The starting design was a 117-residue nanobody, modelled against a gamma-glutamylcyclotransferase family protein from Spirosomataceae. All structures and binding outcomes here were computed rather than measured, and may be mistaken.

Target: MEKLYNLFTYGTLMQGFDNPYARKLRLSANYIGKGYFNGKLFRVEWYPGALYEPDAPTRVHGEIYQLNSLEILNELDEYEDVLEDEAASLYVRKVVPVRCSQELVRDSQEVIIPCWAYLYNQPVTDLPLIENGYFKTTP

Starting nanobody: EVQLVESGGGLVQTGGSLRLSCTASGSISSFDTMGWYRQVPGTQYELVAGIFNEDYIFYEDSVKGRFTISRDNAKNTLYLQMNSLKPEDTGMYYCAGYRFWIYYNSWGQGTQVTVSS

Numbering runs sequentially along each chain, not by an antibody scheme. The binder's framework residues Y37 and L47 rested on target I112, while Q44 and Y45 hydrogen bonded to target Y36 and R99, respectively. In CDR2, F52, Y56 and F58 surrounded target P114, with Y56 also reaching target E2 and L4, and F58 target V95 and P97. In CDR3, Y98 met target V111, F100 target I113, W101 target N30, I32 and Q66, and Y103 target E103 and L104. Each round edited the incumbent, the best design so far.

With T33I, in the first round, predicted binding weakened. The binder's T33, in CDR1, had no lasting target contact, and the variant could not be placed reliably, so the contacts offered no explanation.

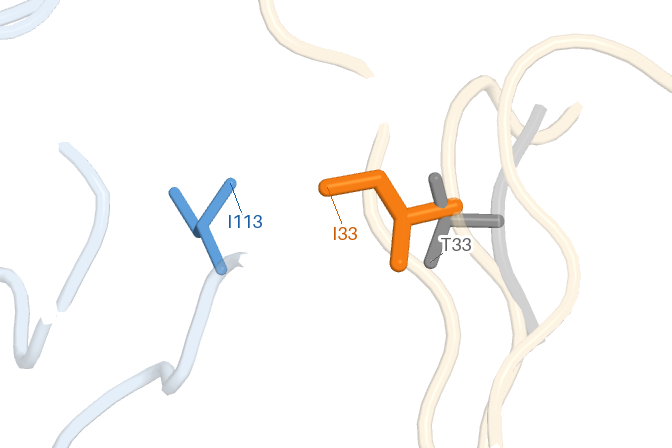
T33I near target I113, with the old side chain gray, the new one orange and target residues blue. Each close-up shows one of several predicted models, with close polar atoms joined by dashes; the text counts only contacts that most of the models share.

Y56S+W101R left the predicted hold far looser than the incumbent's, with no dependable pose. The binder gave up rings that had covered target E2, L4 and P114 and target N30, I32 and Q66. Small serine and charged arginine may have been poor substitutes.

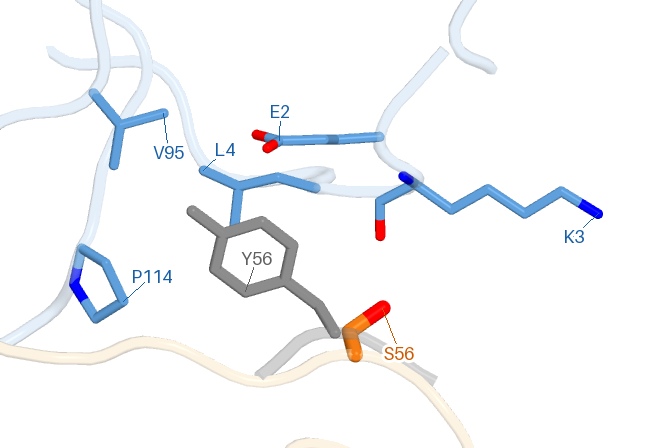
Y56S laid onto the earlier pose, with target E2, L4 and P114.

The binder with Y56K+W101Y+Y103M was a weaker predicted hit, and its placement was uncertain. The same rings changed, along with the tyrosine on target E103 and L104. Lysine might seem suited to target E2, but any benefit went unseen in this combination.

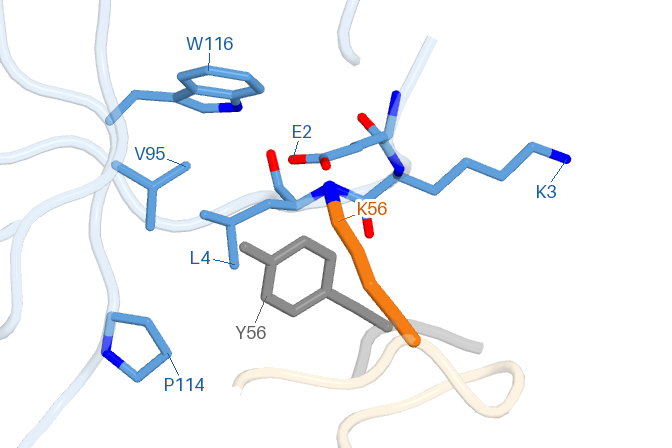
Y56K laid onto the earlier pose, with target E2, K3 and L4.

The complex bearing Y56R+R99W+F100M was likely far looser, again without a trustworthy pose. Binder R99 had made no regular contact, but Y56 and F100 had covered nonpolar surface, including target L4 and I113. Losing those flat rings may have mattered.

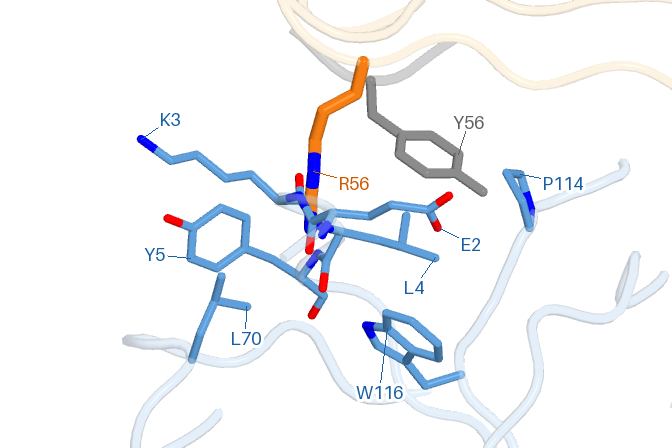
Y56R laid onto the earlier pose, with target E2, L4 and P114.

N105Y gave what was likely a better binder, and it became the incumbent. The CDR3 asparagine had no stable contact, whereas tyrosine hydrogen bonded to the backbone of target D107. Binder W107 also settled against target Q109. The longer side chain apparently brought this target loop within reach.

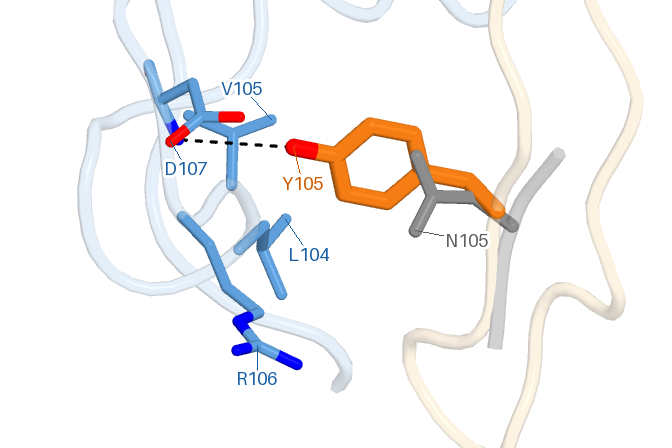
N105Y beside target L104, V105, R106 and D107.

With W101T+Y103G, modelled binding weakened. In the incumbent, binder W101 hydrogen bonded to target Q66, while Y103 bonded to the backbone of target I32 and leaned on target L104. Neither small replacement kept a contact, and gains at target Q102 and Q109 evidently did not compensate.

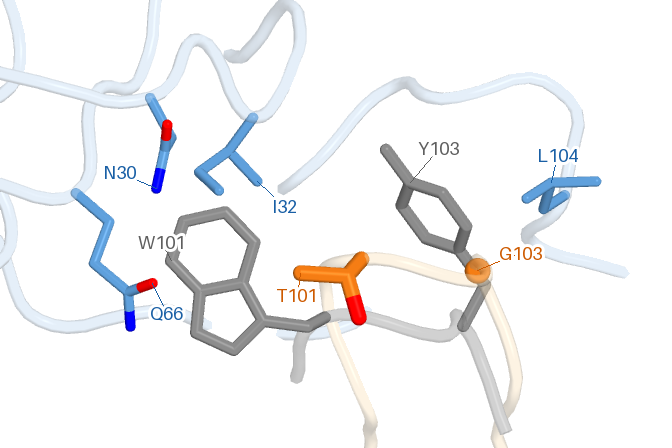
W101T+Y103G with target N30, I32, Q66 and L104.

F52E+D55W+Y103L left the computed hold far looser and the pose unresolved. Binder D55 had only grazed target K3. The other edits put a charge where a ring had met target P114 and removed the tyrosine that bonded to target I32, both plausible costs.

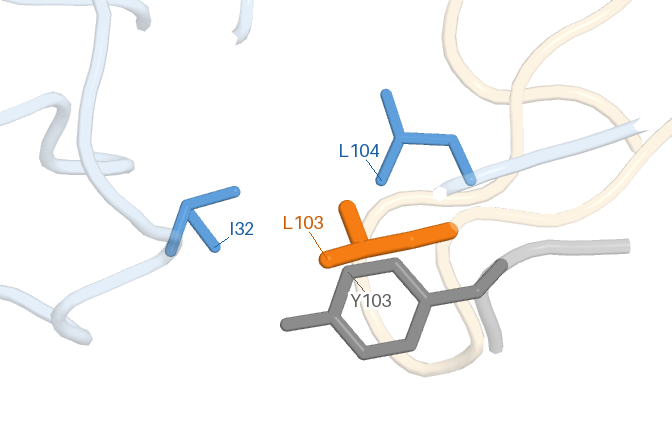
Y103L with target I32 and L104.

The binder with Y103V was a weaker predicted hit. Valine touched target E103 but lost tyrosine's hydrogen bond to the target I32 backbone and its packing on target L104. Binder Q44 also lost its bonds to target Y36 and N38. This lone edit suggested that the position needed tyrosine's reach, its hydroxyl or both.

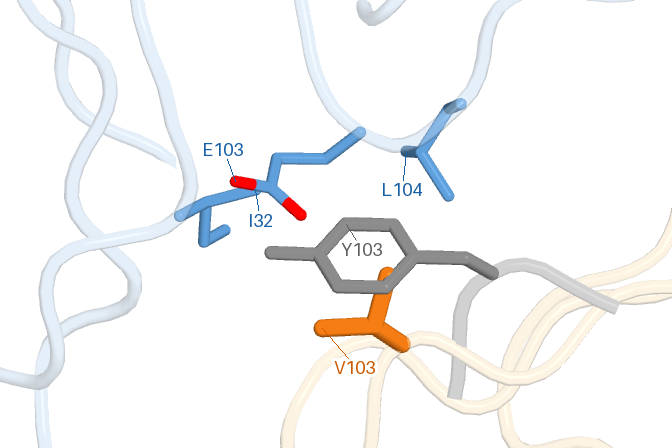
Y103V with target I32, E103 and L104.

The complex bearing F52W+Y103F+Y105V was likely far looser, and no reliable pose emerged. The edits enlarged the ring on target P114 and removed the tyrosines bonded to the backbone of target I32 and D107. Crowding or lost hydrogen bonds could have been responsible.

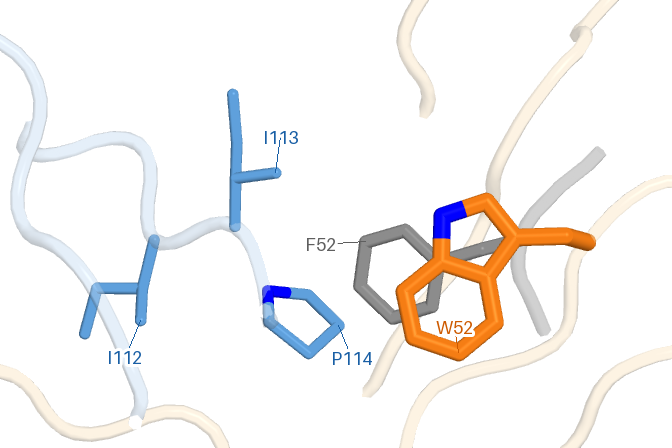
F52W laid onto the earlier pose, with target I112, I113 and P114.

Y56F+F58A gave what was likely a far poorer binder, with no convincing placement. Binder Y56 had hydrogen bonded to target E2, which a phenylalanine side chain cannot do, and alanine was probably too short to replace F58 on target V95 and P114.

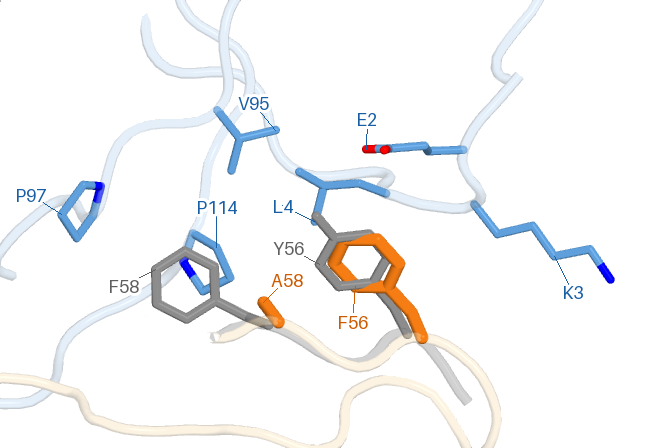
Y56F+F58A laid onto the earlier pose, with target E2, V95 and P114.

With M34T+W101S+Y105N, predicted binding weakened. Binder position 34 had no steady contact before or after, and serine lost tryptophan's contacts around target Q66. The restored asparagine merely brushed target L104 and V105, giving up the bond to target D107, which fitted the earlier preference for tyrosine.

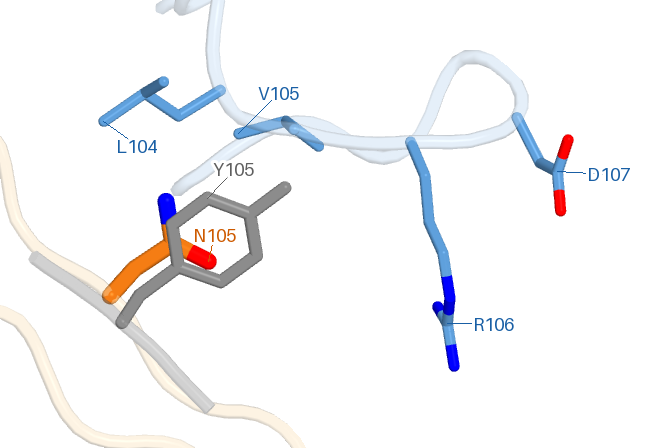
Y105N beside target L104, V105, R106 and D107.

E54S+F58Y+Y98A left the predicted hold far tighter, and this design became the incumbent. The edited sites explained little. Binder position 54 remained without a stable contact, Y58 covered target V95 and P114 as phenylalanine had, and A98 relinquished target V111. Binder Y105 now packed against that valine, while I102 reached target I113 and Y45 target Q109. Neighbors may have settled more closely, but no single edit could be credited.

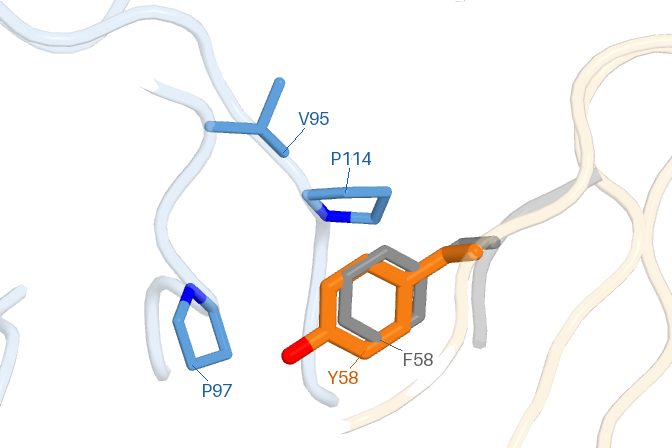
F58Y with target V95, P97 and P114.

The binder with R99S+W101S was a stronger predicted hit and took over as incumbent. Neither serine held the target, and W101's contacts with target I32 and Q66 vanished. The pose shifted, however: binder L47 gained target P114, F52 gained target L4, and S54 hydrogen bonded to the backbone of target K3, while Y56 left target P114 and I102 left target I113. Trimming CDR3 may have allowed a better seating. In this setting, the tryptophan was dispensable.

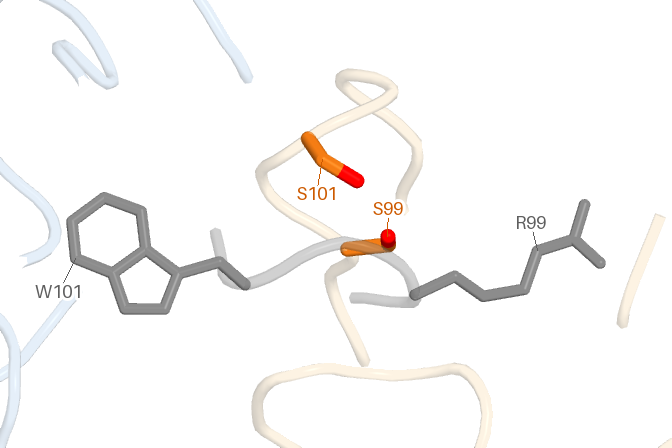
R99S+W101S with the old binder laid onto the new pose, and no target residue close enough to draw.

The complex bearing F52W+Y103P+Y105L was likely far looser, and its pose was uncertain. Binder F52 had lain on target L4 and P114, Y103 had bonded to the target I32 backbone, and Y105 to the backbone of target V105 and R106. Proline and leucine side chains cannot supply such bonds, a probable part of the loss.

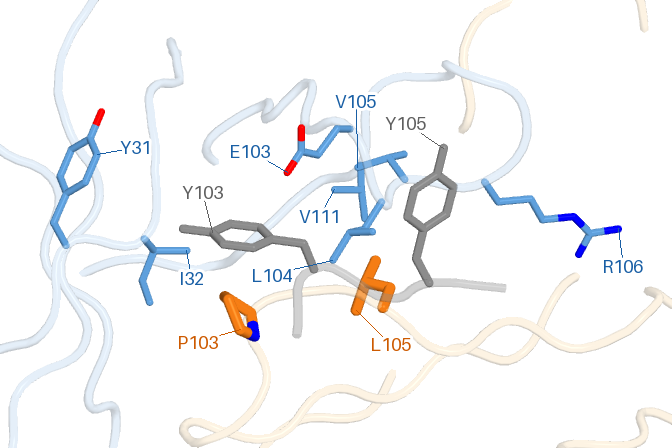
Y103P+Y105L with target I32, E103, L104, V105, R106 and V111.

Y58F gave what was likely a poorer binder. Phenylalanine kept target P114 but lost target V95 and P97, while binder F52 left target L4 and S54 left target K3 and Y5. No hydrogen bond had been seen for the missing hydroxyl, so it may have helped by positioning CDR2.

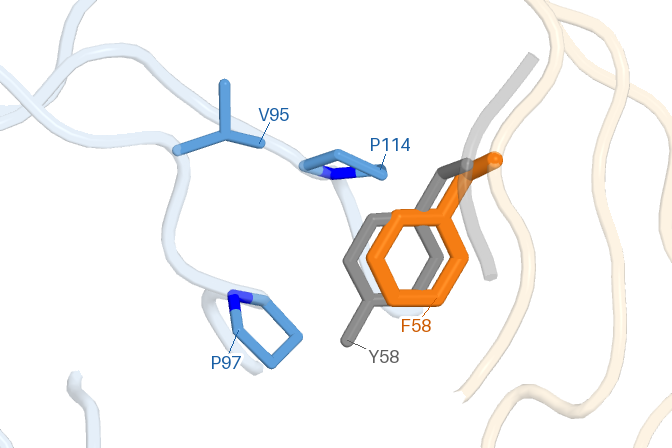
Y58F with target V95, P97 and P114.

With Y56V+Y103F, computed binding weakened sharply. Valine retained target K3 and L4 but lost target E2. Phenylalanine only skimmed target I32, Q102 and L104, without tyrosine's backbone bond, and binder F52 and S54 also lost contacts. Nonpolar surface alone seemed insufficient, although the two edits could not be separated.

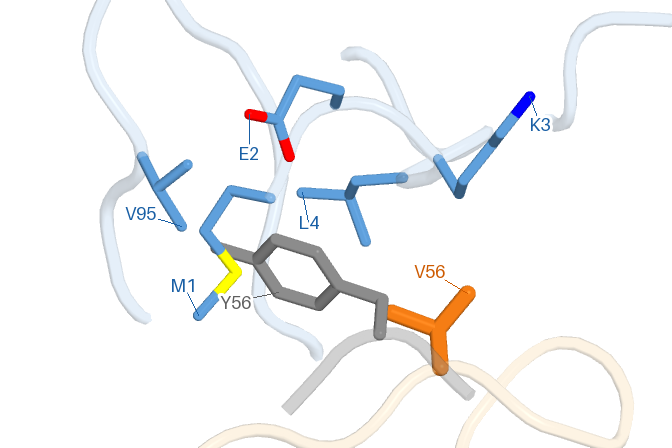
Y56V with target M1, E2, K3, L4 and V95.

S54E left the predicted hold looser. Serine had bonded to the backbone of target K3 and rested against target Y5, whereas glutamate made no lasting contact. Binder L47, F52 and Y58 also lost some packing. A small, neutral side chain probably fitted this close approach better than a long, charged one.

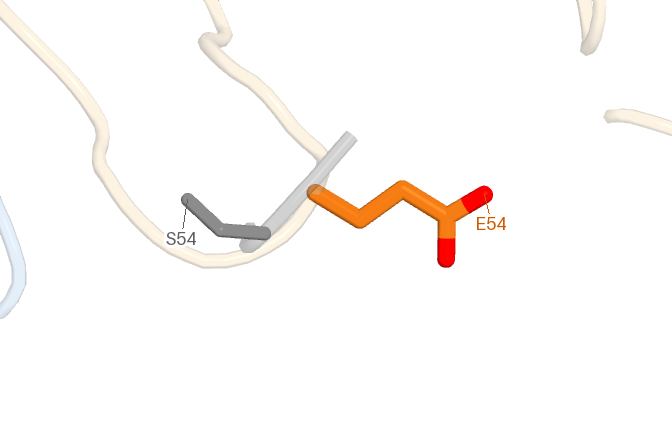
S54E with the old binder laid onto the new pose, and no target residue close enough to draw.

The binder with Y58Q+Y103S+Y104T was a far weaker predicted hit, and it sat in a different pose. Glutamine left target V95, P97 and P114 for target V111 and the I112 backbone. Serine left target I32 and E103 for target K94 and the V95 backbone, and threonine lost Y104's faint touch on target L104. The new hydrogen bonds apparently could not replace the aromatic packing.

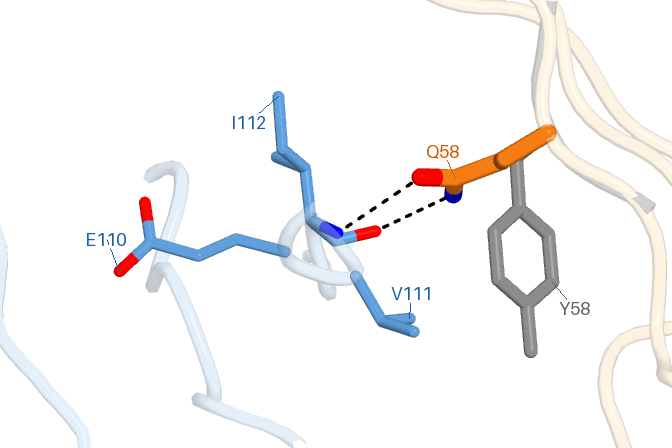
Y58Q with the old binder laid onto the new pose, near target E110, V111 and I112.

The best design overall carried E54S+F58Y+Y98A+R99S+W101S+N105Y. It was predicted to bind far better than the start, with a confidently modelled interface.

Final nanobody: EVQLVESGGGLVQTGGSLRLSCTASGSISSFDTMGWYRQVPGTQYELVAGIFNSDYIYYEDSVKGRFTISRDNAKNTLYLQMNSLKPEDTGMYYCAGASFSIYYYSWGQGTQVTVSS

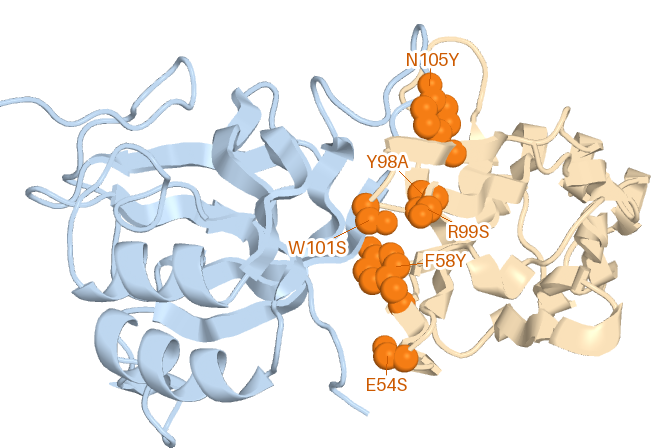
The final complex, with the target pale blue, the binder pale orange and side chains that differ from the start as orange spheres.

For this target, the predictions favored aromatic cover of nonpolar surface, edged by hydrogen bonds to the backbone. In CDR2, that meant tyrosine at 58 over target V95, P97 and P114, and small, polar serine at 54 beside target K3 and Y5. In CDR3, it meant tyrosine at 103 against target I32 and E103, and tyrosine at 105 along target L104 to R106 and V111. Single edits supported each of these choices.

The predictions also favored keeping binder F52 on target L4 and P114, Y56 on target E2 to L4, and F100 on target I32, L104 and I113, though these were only changed in combination. Binder framework residues Y37, Q44, Y45, L47 and W107 supplied further contacts but were never tested. Small residues at binder positions 98, 99 and 101 suited the final pose. The changes to avoid were glutamate at 54, isoleucine at 33, and shrinking the contacting CDR tyrosines of the final design or stripping their hydroxyls.